The target is ribosome-binding factor A from Christensenella, a bacterial protein that helps the small ribosomal subunit mature. The site combines a loop and neighboring strands with flanking helices, including a stretch near the C-terminus.

Target sequence: MATNRINRIDEEVKRALSEIIRNDVKDDRLSGMTTVTKVEITPDLKFGKVYVSVYGTEKEKRASIDALTHGASFIRMKLAGAVDLRRVPELAFVLDDSIEYSIKISKLIDDVNSKETK

The starting design, a three-helix minibinder of 69 residues: QSYKERMIKKFKKYFEKLLKKLKKKNKNVEKIIKAYEKIVKKAEESEDDDKINKLMIKFLYALDELIKQ

Predicted structure:
């Protein structure tokens, strides 16, 4: 018997949501560059908090979160078809700004440029 | 237009705006342009859209920080 991952549900839902947002959400207000960074689902499966990193102006960040929130019922419907859960959580989308504060440009440039020179 | 193509187009648009700002501040852009070109190539070839989107976002935020200096 293989060792199981404790957070399997959060990761499964994160993958499904990323695909749904990429493929099925066609809201023009989703205007920034976005990625789903984390999903936290309550143990009773009633609620899920979806963390989204956005690059853009403050207006574009707000518009992106508003677009996802406006589409939350549609996204939840798609999620119900994509995962096999006892209960499909209600979704709340929140901005994740952690990427913004952790980056040194010189190291990023060196890492990107050096990958082809080794 | 695929999702990948739309995201690369957005990345290029943001980068062009930031590059203009960097040049106006007389920043050295040679290594930045080289890194940008490699990231675009990785994005075109990547099978992991989430990973490459995160890299593109990190790069743009790092340039914003450099412009503030």
């Amino acid at each position: 018997m293989a060792t199981n991952r404790i957070n399997r549900i959060d990761e499964e839902v994160k993958r499904a949501l990323s695909e749904i947002i990429r493929n099925d959400v066609k809201d023009d207000r989703l205007s920034g560059m976005t990625t789903v960074t984390k999903v936290e689902i309550t143990p009773d499966l009633k609620f899920g908090k979806v963390y989204v990193s956005v690059y853009g102006t403050e207006k574009e960040k707000r518009a992106s979160i508003d677009a996802l929130t406006h589409g939350a019922s549609f996204i939840r419907m798609k999620l119900a078809g994509a995962v096999d859960l006892r209960r499909v959580p209600e979704l709340a989308f929140v901005l994740d700004d952690s990427i913004e504060y952790s980056i040194k440009i010189s190291k990023l440039i060196d890492d990107v440029n050096s990958k082809e020179t080794k | 237009q695929s999702y990948k193509e739309r995201m690369i187009k957005k990345f290029k648009k943001y980068f062009e705006k930031l590059l203009k700002k960097l040049k106006k501040k007389n920043k050295n852009v040679e290594k930045i342009i080289k890194a940008y070109e490699k990231i675009v190539k990785k994005a075109e070839e990547s099978e992991d859209d989430d990973k490459i989107n995160k890299l593109m976002i990190k790069f743009l935020y790092a340039l914003d920080e450099l412009i503030k200096q």

Binder helix 1 lies along the loop around target M33, helix 2 meets target V112 and N113, and helix 3 spans the site, touching target R22, Y55 and I105. All structures and outcomes here are computed, not measured by experiment.

## Variant 1: D50->S/L55->E

For D50->S/L55->E, the predicted binding verdict is neutral. On helix 3, S50 replaces a salt bridge to target R22 with a hydrogen bond, while E55 gives up leucine's faint contact with target L108 and V112. The binder also shifts, so new contacts may offset the losses. The starting design remains the running best.

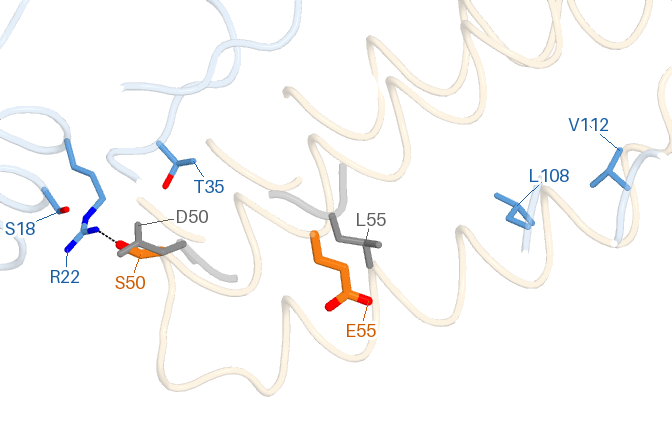
D50->S/L55->E near target R22, L108 and V112, with old side chains gray, new ones orange and target residues blue. Each close-up shows one of several predicted models, with close polar atoms joined by dashes; the text follows the consensus of the predictions, so the two can differ.

## Variant 2: K31->H/I57->W

K31->H/I57->W is a large predicted regression. Beforehand, K31 on helix 2 only grazes the target, while I57 on helix 3 nestles against target M33, T34, T35 and Y55. Tryptophan may be too bulky there, but the variant cannot be placed reliably, and neither change is tested alone.

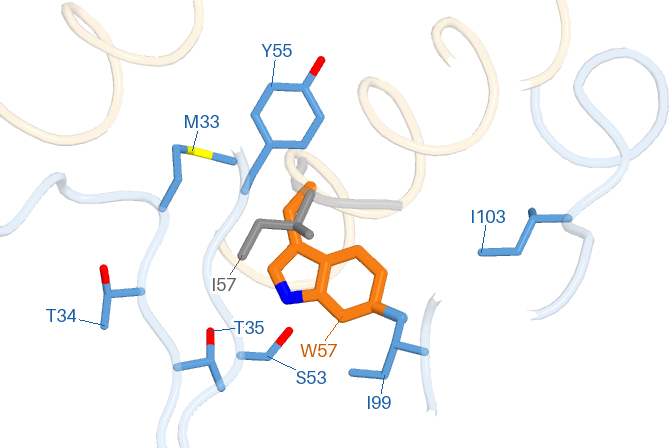
I57->W among target M33, T34, T35 and Y55.

## Variant 3: K10->L

The thing to know about K10->L is that it leaves predicted binding about the same. Leucine loses this helix 1 position's hydrogen bonds to the backbone of target L30 and G32 but rests against target G32 and M33, which may compensate.

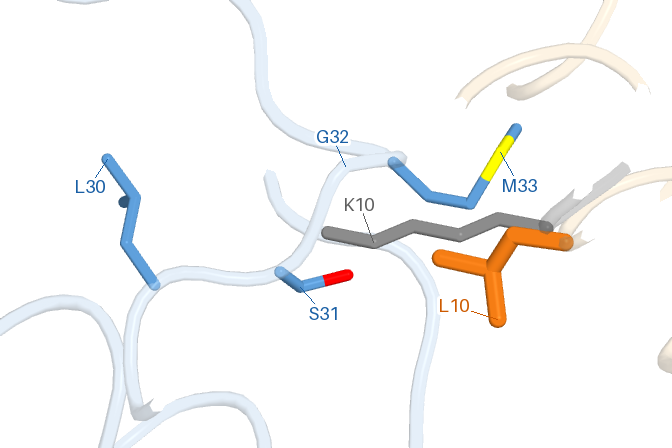
K10->L beside target L30, S31, G32 and M33.

## Variant 4: R6->L/D50->N

The R6->L/D50->N variant is expected to associate as readily as the running best. L6 removes a helix 1 positive charge near target K26. N50 trades the salt bridge for hydrogen bonds with target S18 and T35, apparently an even exchange overall.

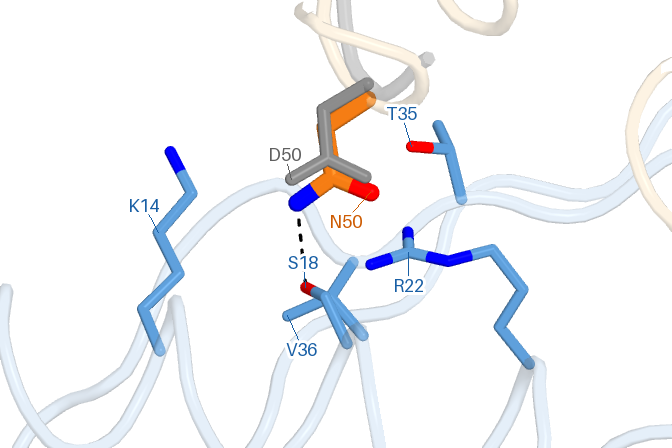
D50->N near target S18, R22 and T35.

## Variant 5: Y3->F/A62->G

The computed outcome of Y3->F/A62->G is an improvement. On helix 1, F3 still leans on target R22 without the hydroxyl, while G62 on helix 3 largely lets go of target I103 and I105. Elsewhere, binder K31 gains a salt bridge to target D110, and binder N53 a hydrogen bond to the target T34 backbone, so the benefit may be indirect. Both changes carry forward.

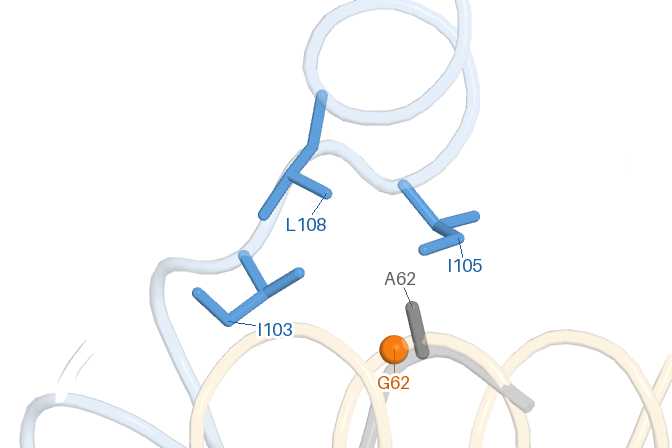
A62->G beside target I103, I105 and L108.

## Variant 6: D64->V

Were the binder to take on D64->V, predicted binding would hardly change. Valine, late in helix 3, still touches target Y55 but cannot hydrogen-bond to it, suggesting that bond is dispensable here. The binder keeps D64.

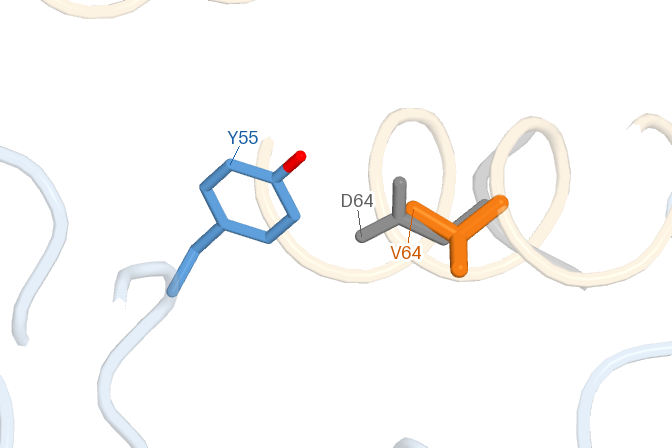
D64->V next to target Y55.

## Variant 7: L60->F

For L60->F, the modelled verdict is unfavorable. Both side chains reach from helix 3 to target M33 and Y55, so the contacts do not explain the loss. The rigid ring may simply fit less comfortably.

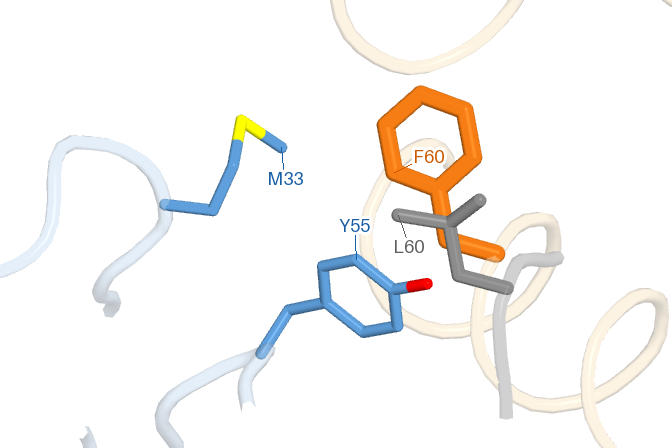
L60->F with target M33 and Y55.

## Variant 8: K54->M/I57->L

K54->M/I57->L brings no real change in predicted binding. On helix 3, M54 finds target T35 and I99, where lysine had no lasting contact. L57 keeps target T35 and Y55 but exchanges target M33 and T34 for S53. Gains and losses may cancel, and neither change is kept.

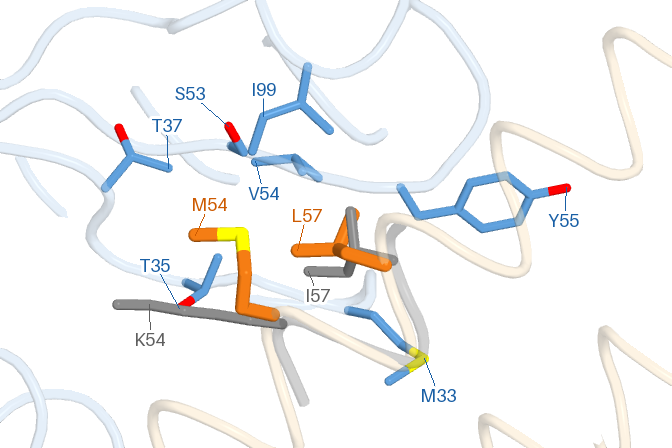
K54->M/I57->L near target M33, T35, S53, Y55 and I99.

## Variant 9: N53->Q

N53->Q leaves the predicted strength of the interaction alone. The longer amide on helix 3 preserves the hydrogen bond to the target T34 backbone, adds one to target G32 and touches target T35. The extra contacts bring no evident benefit, so N53 stays.

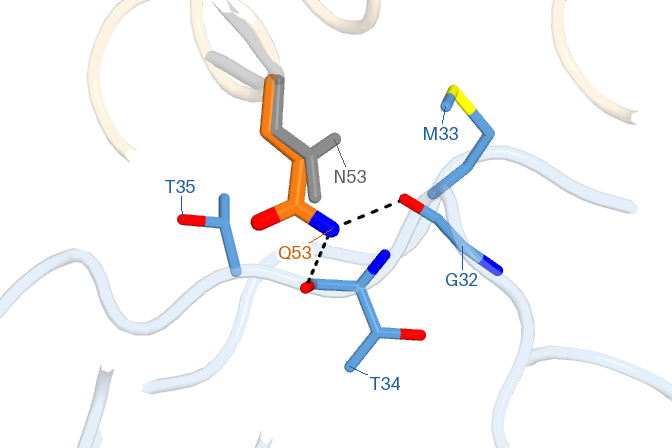
N53->Q along target G32, M33, T34 and T35.

## Variant 10: F3->L/R6->Y

With F3->L/R6->Y, the binder is expected to associate less readily. L3 touches target R22 and N23, while Y6 loses arginine's glancing contact with target R22. Binder N53 also loses its hydrogen bond. The missing ring at position 3 may matter, but either change could be responsible.

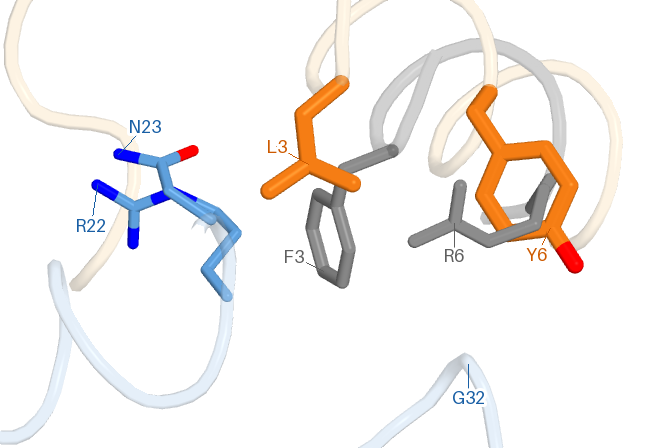
F3->L/R6->Y near target R22, N23 and G32.

## Variant 11: R6->Y/I39->A

The outcome of R6->Y/I39->A is a large loss in predicted engagement. Y6 again finds no stable partner, and on helix 2, alanine scarcely reaches target V112, which isoleucine covered. Binder K31 and N53 lose polar contacts too. Lost hydrophobic packing is a plausible cause, though Y6 may share the blame.

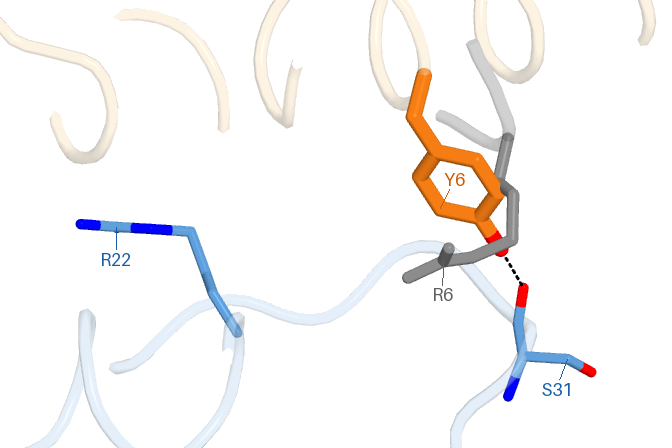
R6->Y with target R22 and S31.

## Variant 12: K34->Q/N53->H

Taking on K34->Q/N53->H would weaken predicted binding. Q34 on helix 2 touches target N113 as lysine did. H53 hydrogen-bonds to the backbone of target G32 instead of T34 and meets target M33, while binder K31 loses its salt bridge. The effects of the two changes cannot be separated.

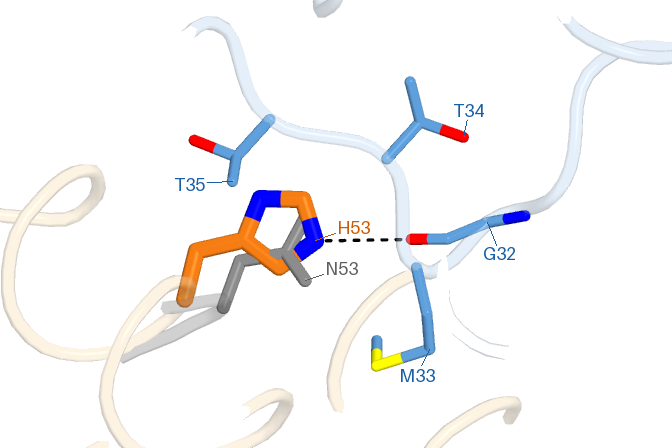
N53->H beside target G32, M33 and T34.

## Variant 13: Y61->H/D64->L

For Y61->H/D64->L, the computed verdict is unfavorable. On helix 3, the shorter H61 retains target Y55 and E100 but loses both packing and a backbone hydrogen bond with target V54. L64 disengages from target Y55. Together they probably loosen the hold on this patch.

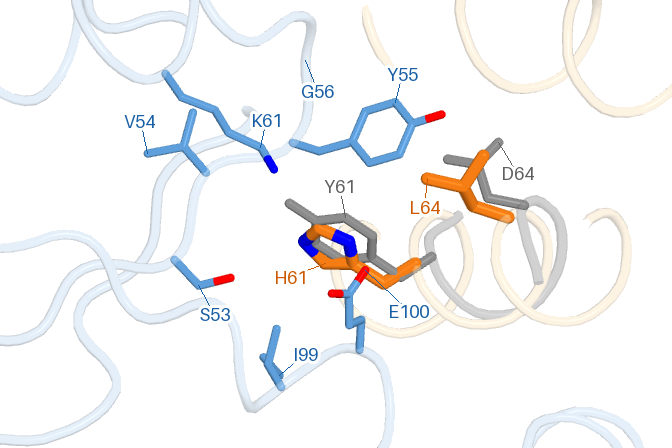
Y61->H/D64->L around target V54, Y55 and E100.

## Variant 14: K10->Q

K10->Q is a predicted improvement on the running best. By now, lysine only rests against target M33, whereas glutamine hydrogen-bonds to target S31 and the backbone of target G32. An amide both donates and accepts hydrogen bonds, which may suit this loop better than lysine or the earlier leucine. Q10 carries forward.

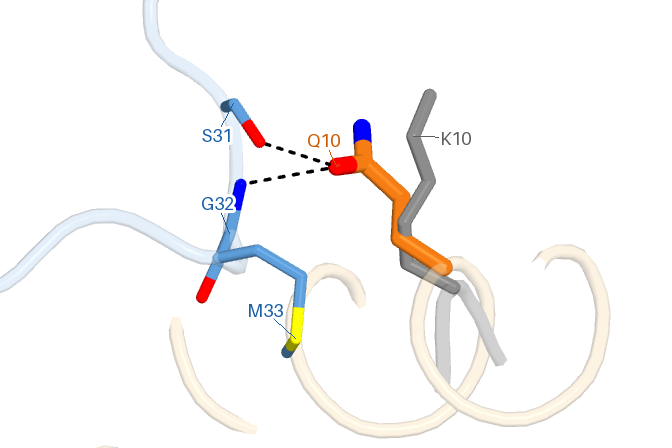
K10->Q beside target S31, G32 and M33.

## Variant 15: F3->Y/D64->V

The thing to know about F3->Y/D64->V is that it greatly weakens the modelled interaction. Y3 keeps target R22 but loses target G32, V64 drops the hydrogen bond to target Y55, and binder Q10 loses its bond to target S31. Since D64->V alone was neutral, suspicion falls on the added hydroxyl, although that test used an earlier design.

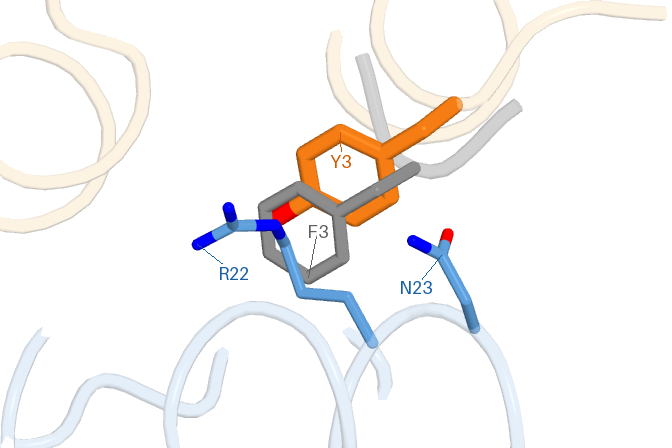
F3->Y near target R22 and N23, with the old binder laid onto the new pose.

## Variant 16: K31->Q/D50->Y

The K31->Q/D50->Y variant is expected to associate about as readily as the running best. Salt bridges to target D110 and R22 disappear, but Q31 hydrogen-bonds to target N113, and Y50 touches target S18 and bonds to the target V36 backbone. These seem adequate substitutes, though neither change is kept.

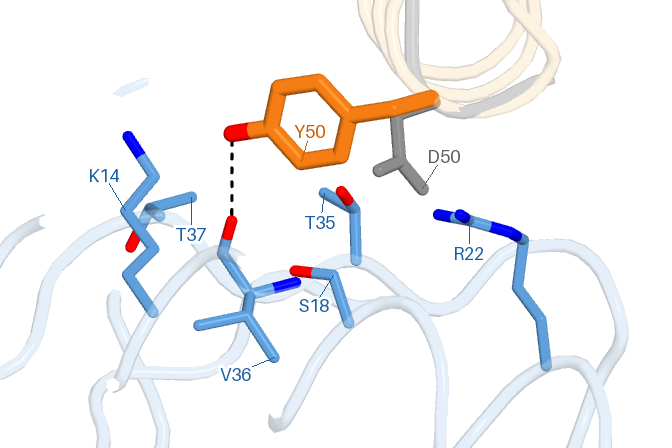
D50->Y near target S18, R22 and V36.

## Variant 17: Y14->H/F59->L

For predicted engagement, the outcome of Y14->H/F59->L is an improvement. On helix 1, H14 keeps target Y55 but gives up target M33, G56 and E60. On helix 3, L59 meets target L108 as phenylalanine did. Binder F3 and R6 gain contacts with target L30, and binder M7 with target G32, so the smaller side chains may let helix 1 settle against the loop. Both changes carry forward.

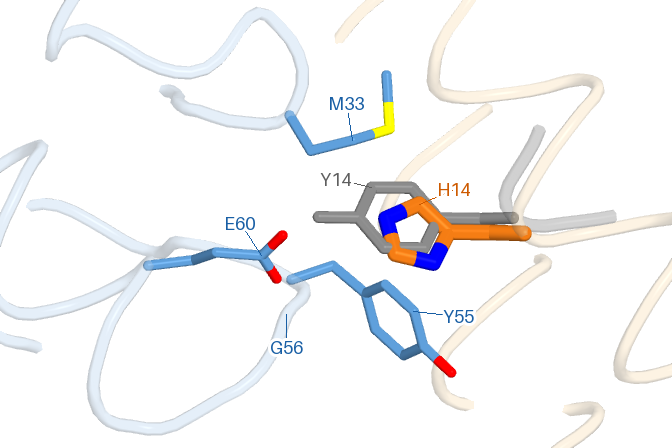
Y14->H with target M33, Y55, G56 and E60.

## Variant 18: N53->L

Were the binder to take on N53->L, predicted binding would fall sharply. Leucine touches target M33 and T35 but cannot replace asparagine's hydrogen bond to the target G32 backbone, and binder F3 and R6 lose loop contacts. With glutamine tolerated earlier, this stretch of backbone appears to prefer an amide partner.

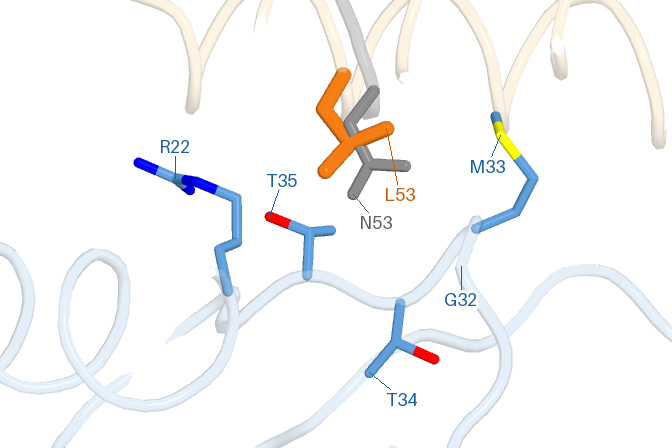
N53->L among target G32, M33, T34 and T35.

## What this target wants

The overall best is variant 17, carrying Y3->F/K10->Q/Y14->H/F59->L/A62->G. It is predicted to bind far better than the start, with a confidently modelled interface.

Final sequence: QSFKERMIKQFKKHFEKLLKKLKKKNKNVEKIIKAYEKIVKKAEESEDDDKINKLMIKLLYGLDELIKQ

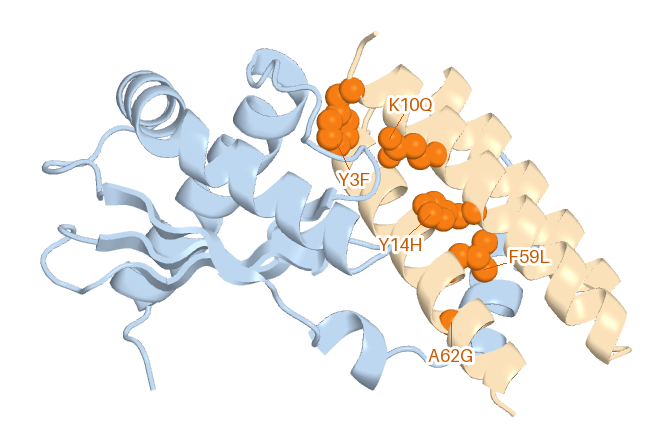
The final complex, with the target pale blue, the binder pale orange and side chains that differ from the start as orange spheres.

Along the target's L30 to M33 loop, the predictions favor phenylalanine at binder position 3, arginine at 6, and amides at 10 and 53 that hydrogen-bond to the backbone. Around target M33 and Y55, they favor medium-sized aliphatic side chains at binder 57 and 60, with binder Y61 reaching target V54. The target's C-terminal helix is met by the binder's hydrophobic I39 and L59. The smaller H14, L59 and G62 are favored, though each only as part of a pair.

Binder positions 50 and 64 look more forgiving, and added contacts alone do not guarantee a predicted gain. The clearest things to avoid are leucine at 53 and phenylalanine at 60. Paired changes also argue, less directly, against tryptophan at 57, tyrosine at 3 or 6, and shrinking I39 or Y61.